# Designing a minibinder against molybdenum cofactor biosynthesis protein B

The target was bacterial molybdenum cofactor biosynthesis protein B, and the binder was a 72-residue miniprotein.

Target sequence: MSQENQNLSSKPIQCVVLTIHDGTSSNHDSSGKLIESLLHEGGHEVVYRRVVKQSEAAVREAFAEALADDECEVILTTGGIGVSHKDEVWDILHSLYQKRIDSFGNLLNTLIFAESGPACLYSRPSAGIIEKHPVFSLPLNSTSIRVALEKLILPELNTLVLEARK

Starting binder sequence: MTIDELIEAIKQAIRDKDVPKAKAILEQLKQALPRQEKINPTMALFLKEIEYHKLKRQIARLDERQRTGLNN

The site on the target centred on a helical face running from E56 to A68. Its middle was nonpolar, formed by F63, A64, L67 and A68 together with L96 from another helix. Around that patch lay the basic R60 and the acidic E61, E65, D69 and E131. The starting binder covered this surface with its helix 3 and the loop leading into it.

All structures and binding outcomes here were computed, not measured. Each design was made from the best one so far, called the incumbent, and compared with it.

## Helix 3 and the loop before it

In design 1, F46→L + E49→D left a predicted weaker binder. The binder's F46 had spread its ring across target R60, F63, A64, L67 and L96, while its E49 rested against A64. The mutant could not be placed reliably, so its new contacts were unknown. Leucine offers less surface than phenylalanine, and aspartate is shorter and less suited to helices than glutamate. Either mutation could have been responsible, and neither was kept.

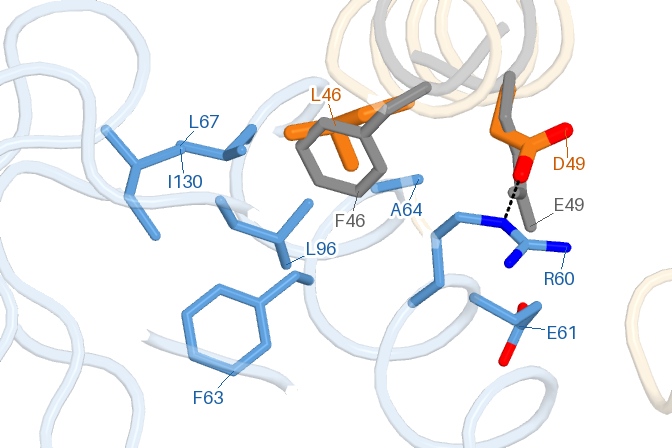
F46→L + E49→D near target R60, F63, A64, L67 and L96, with old side chains gray, new ones orange and target residues blue. Each close-up shows one of several predicted models, with close polar atoms joined by dashes; the discussion ignores those that don't recur across predictions.

Design 2 made the change H53→N, and the modelled hold on the target became looser. The binder's histidine had lain over target E61, A64 and E65. The asparagine version gave no dependable bound structure. A small amide probably could not cover that stretch of helix as a flat ring did, and the histidine stayed.

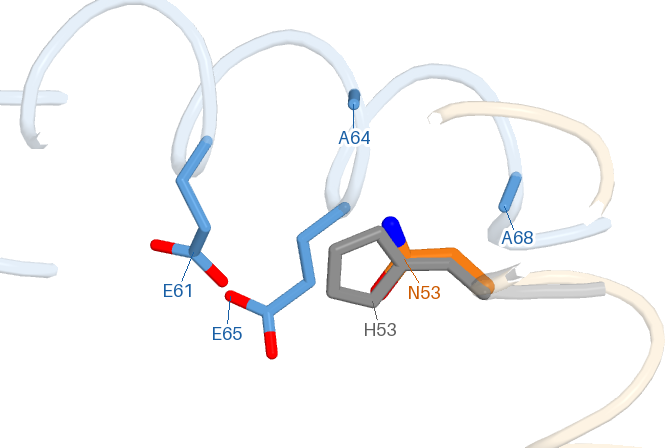
H53→N beside target E61, A64, E65 and A68.

In design 3, the predicted effect of R57→Y on binding was negative. The binder's R57 had formed a salt bridge with target D69, in the loop just beyond the helix. How the tyrosine mutant sat on the target was uncertain. Tyrosine is large but uncharged, so the loss of the ion pair was a plausible cause, and the mutation was dropped.

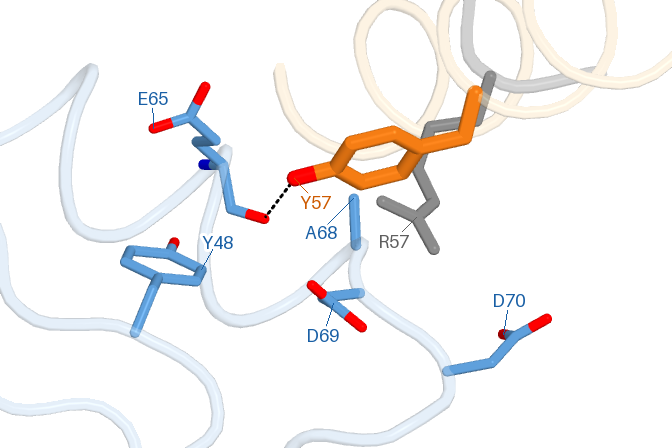
R57→Y near target E65, A68, D69 and D70.

With K54→F installed, design 4 was expected to be an inferior binder. The binder's K54 had leaned on target A68, at the end of the nonpolar patch. A ring might seem a good partner for an alanine, but no convincing complex emerged. Lysine's flexible chain and positive tip may have been better suited to a spot so close to acidic residues.

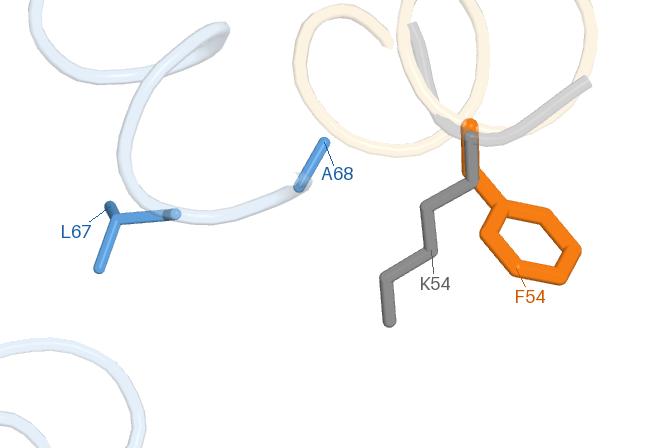
K54→F next to target L67 and A68.

For design 5, carrying P41→A, computed association was disfavored relative to the incumbent. The binder's P41 had touched target R60 from the loop before helix 3, and its neighbour T42 made a backbone hydrogen bond with the same arginine. The alanine mutant had no well-defined placement. Proline restricts the backbone and may have helped to set this loop, at least in the starting sequence.

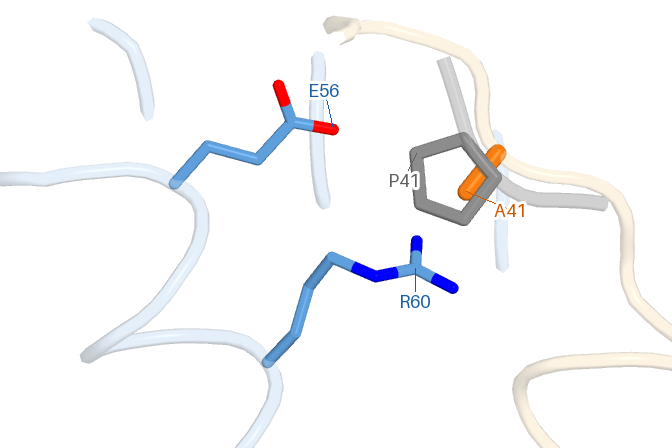
P41→A near target E56 and R60.

In design 6, K54→L left a binder predicted to be weaker. Leucine is smaller than phenylalanine and comfortable in helices, yet once again the lysine's contact with target A68 gave way to an uncertain complex. Both nonpolar replacements had lost ground, which suggested that extra hydrophobicity was not what this position needed. The starting design remained the incumbent.

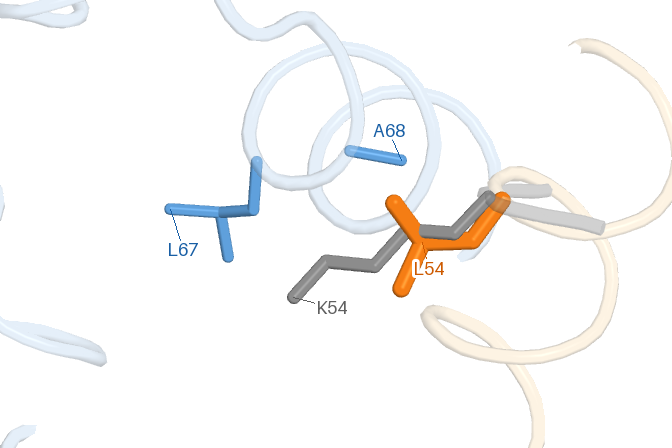
K54→L next to target L67 and A68.

## The margin of the interface and positions beyond it

Design 7 introduced K17→R + E49→Q, and its predicted grip was tighter. Binder position 17, in a loop, had no lasting target contact as either lysine or arginine. At position 49, glutamate had rested on target A64, whereas glutamine only grazed R60 and A64.

The gain was therefore not obviously one of packing. Removing a negative charge near target E61 may have eased repulsion, but the mutations were never separated and neither could be given the credit. Both were carried forward in the new incumbent.

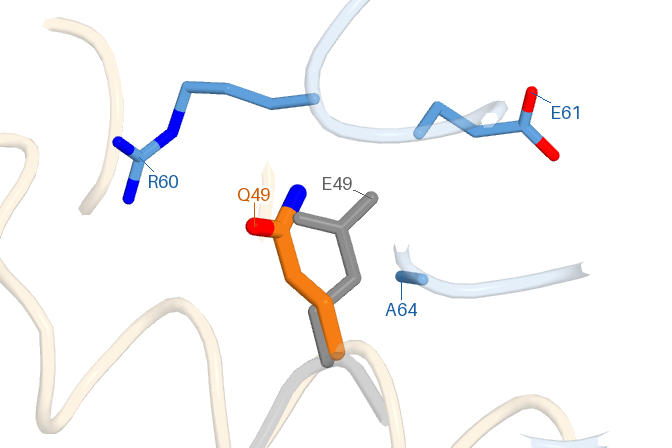
E49→Q beside target R60, E61 and A64.

In design 8, the computed effect of P34→K on binding was strongly positive. Position 34 lay in the binder's helix 2, and neither proline nor lysine made steady contact with the target, so its contacts did not explain the result. Proline lacks the backbone NH used in helical hydrogen bonds, and replacing it may have steadied helix 2 or repositioned the binding loop that followed. Lysine also added positive charge to a binder facing a largely acidic site. This design became the incumbent.

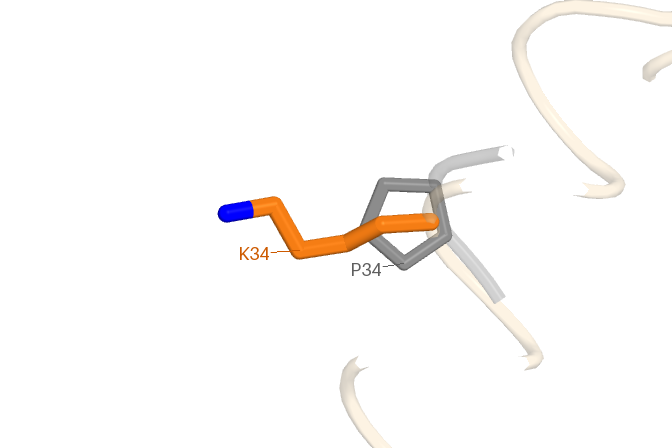
P34→K, with no target residue close enough to be drawn.

With Q36→E + A44→E installed, design 9 was predicted to be a roughly equivalent binder. Position 36 in the binder's helix 2 and position 44 in helix 3 stayed clear of the target before and after. The added negative charges were presumably tolerated because they did not press against its acidic residues. The incumbent was unchanged.

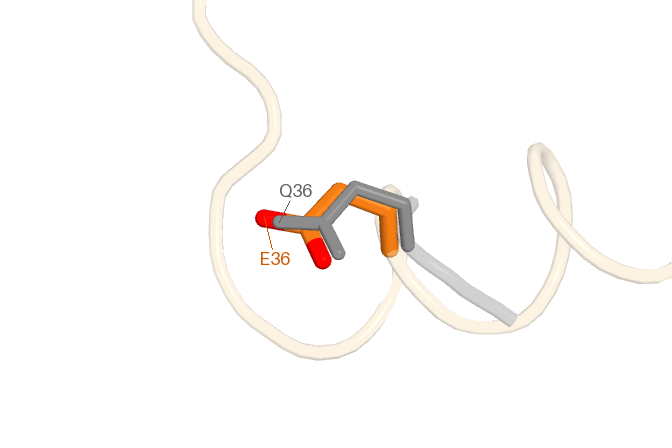
Q36→E, with no target residue near enough to be shown.

## The nonpolar patch and the acidic loop

For design 10, carrying F46→I + R57→N, modelled association was heavily disfavored relative to the incumbent. The binder's I46 still met target R60, A64 and L96, but no longer reached F63 or L67. Its N57 merely brushed A68, and the salt bridge to D69 was gone. A new contact between binder P41 and target E56 did not compensate. Shorter side chains had thinned both the centre and the edge of the interface, although the cost could not be divided between them.

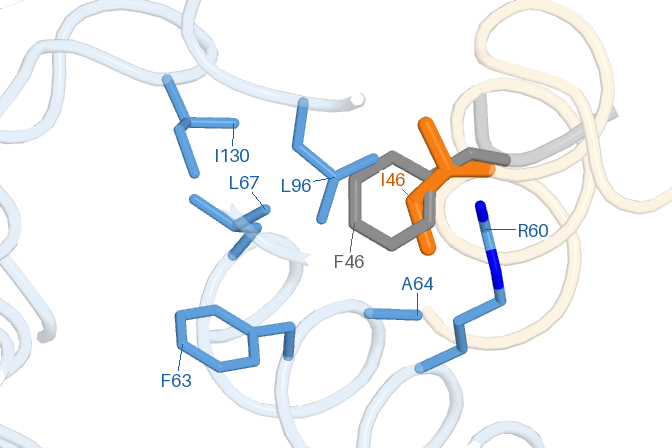
F46→I among target R60, F63, A64, L67 and L96.

In design 11, I50→R left a binder that was computed to be weaker. The binder's I50 had covered target A64, L67 and A68. Arginine kept the contacts with L67 and A68, hydrogen-bonded to the L67 backbone and formed a salt bridge with E131, but it gave up A64. Charged groups pay a price for shedding water, and the new bonds probably did not repay that price or replace isoleucine's compact fit. I50 was retained.

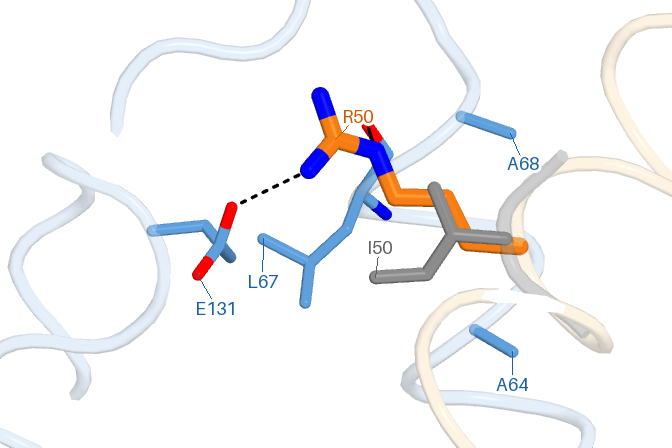
I50→R near target A64, L67, A68 and E131.

Design 12 made the change F46→E, and the predicted hold became far looser. The ring's contacts with target R60, F63, A64, L67 and L96 were replaced by no trustworthy binding arrangement. Although R60 offered an opposite charge, the surroundings were mostly nonpolar and likely a poor home for a carboxylate. This single mutation showed the importance of the binder's position 46 more directly than the earlier pairs had.

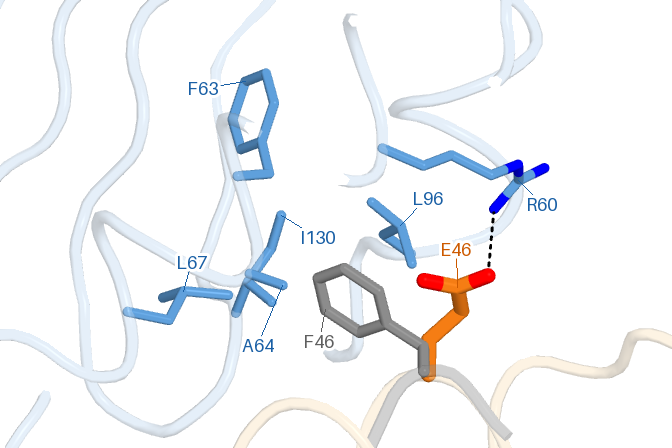
F46→E among target R60, F63, A64, L67 and L96.

In design 13, the expected effect of K54→N + R57→I on binding was negative. The binder's N54 kept only a faint contact with target A68. Its I57 skimmed A68 and D69 and could not reproduce arginine's salt bridge. Farther along helix 3, binder R61 gained a salt bridge with target D70, but that was not enough. The result fitted a preference for long, basic side chains at this end of the site, and both mutations were discarded.

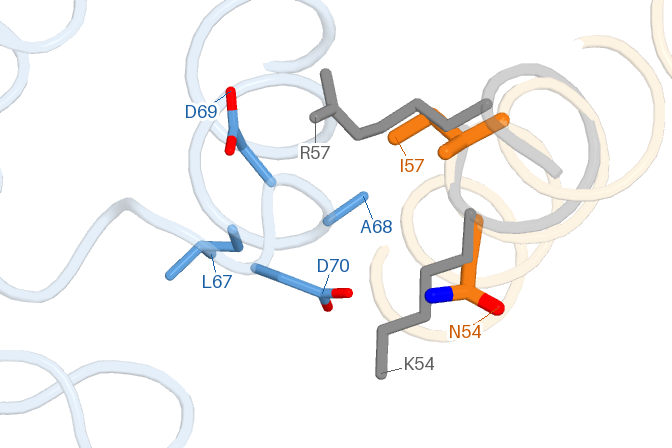
K54→N + R57→I near target L67, A68, D69 and D70.

## Around the rim

With P41→A + H53→F installed, design 14 was modelled as a comparable binder. The binder's A41 preserved both the contact and the backbone hydrogen bond that P41 made with target R60 in the incumbent. Its F53 covered E61, A64 and E65 as histidine had, but lost histidine's hydrogen bond to E61.

Set beside design 2, this suggested that a ring mattered more at position 53 than hydrogen bonding did. P41→A had been unfavorable in design 5, so either the altered background accommodated it or F53 offset its cost. The pair was not adopted.

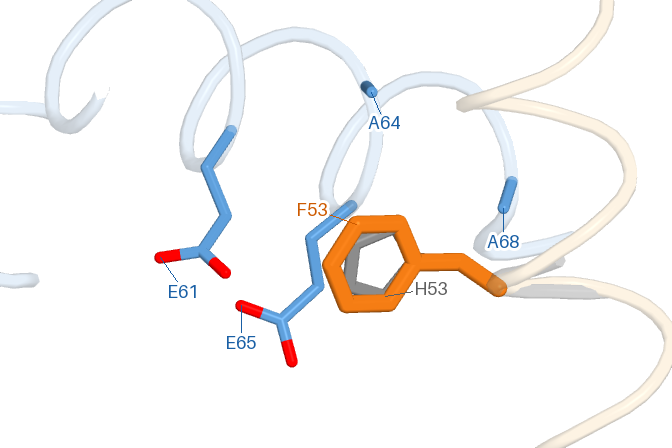
H53→F over target E61, A64, E65 and A68.

For design 15, carrying L47→K, predicted association was on par with the incumbent. The binder's L47 had rested against target E131, and lysine maintained that contact while adding a salt bridge. Ion pairs at an interface edge compete with water, which may be why this one brought no clear gain. Leucine stayed.

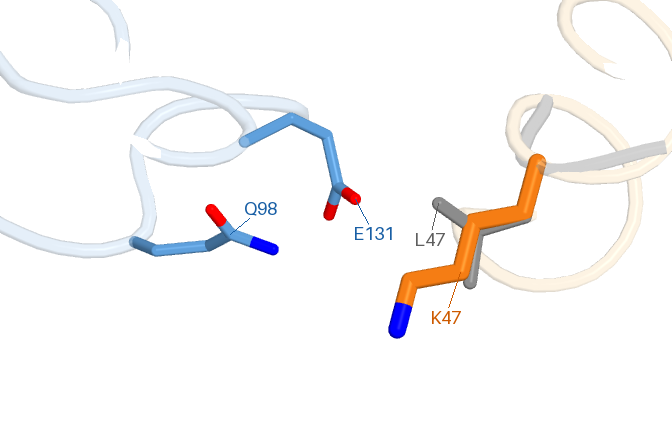
L47→K near target Q98 and E131.

In design 16, R61→M left a binder expected to be about equally good. Neither arginine nor methionine at this position in the binder's helix 3 engaged the target steadily. The bridge to target D70 seen in design 13 was not a regular feature of the incumbent, so there was apparently little to lose. The mutation was not carried forward.

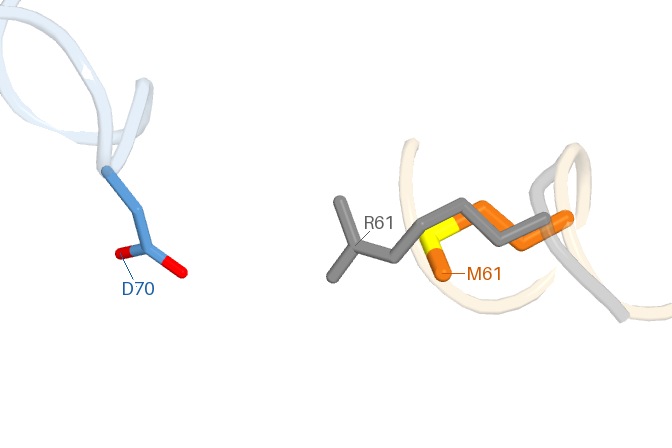
R61→M near target D70.

## The complete interface

The best overall was design 8, which combined K17→R + P34→K + E49→Q and was predicted to bind far better than the starting design.

Final binder sequence: MTIDELIEAIKQAIRDRDVPKAKAILEQLKQALKRQEKINPTMALFLKQIEYHKLKRQIARLDERQRTGLNN

Its modelled interface was well defined and kept the original nonpolar core. Target R60 formed a salt bridge with binder E37, and hydrogen bonds with Q49 and the backbone at P41 and T42. Binder M43 lay against target L96 and Q98.

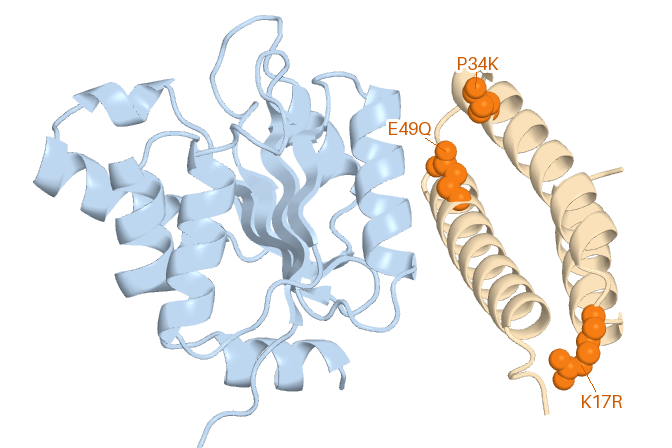
The final complex, with the target pale blue, the binder pale orange and side chains that differ from the start shown as orange spheres.

The predictions favored a binder with a large aromatic ring at position 46 and a compact hydrophobe at 50, together covering the target's nonpolar patch. They favored a ring at 53 over target E61, A64 and E65, lysine at 54 beside A68, and arginine at 57 to pair with D69. Position 47 accepted leucine or lysine, and 61 accepted arginine or methionine. Away from the contacts, lysine was much preferred to proline at 34, while Q49 and R17 were supported only as a pair.

The changes to avoid, by these predictions, were charges at binder positions 46 and 50, smaller side chains at 46 or 53, nonpolar replacements at 54, and loss of the positive charge at 57. An added salt bridge was no guarantee of tighter predicted binding, particularly when it came at the expense of nonpolar packing.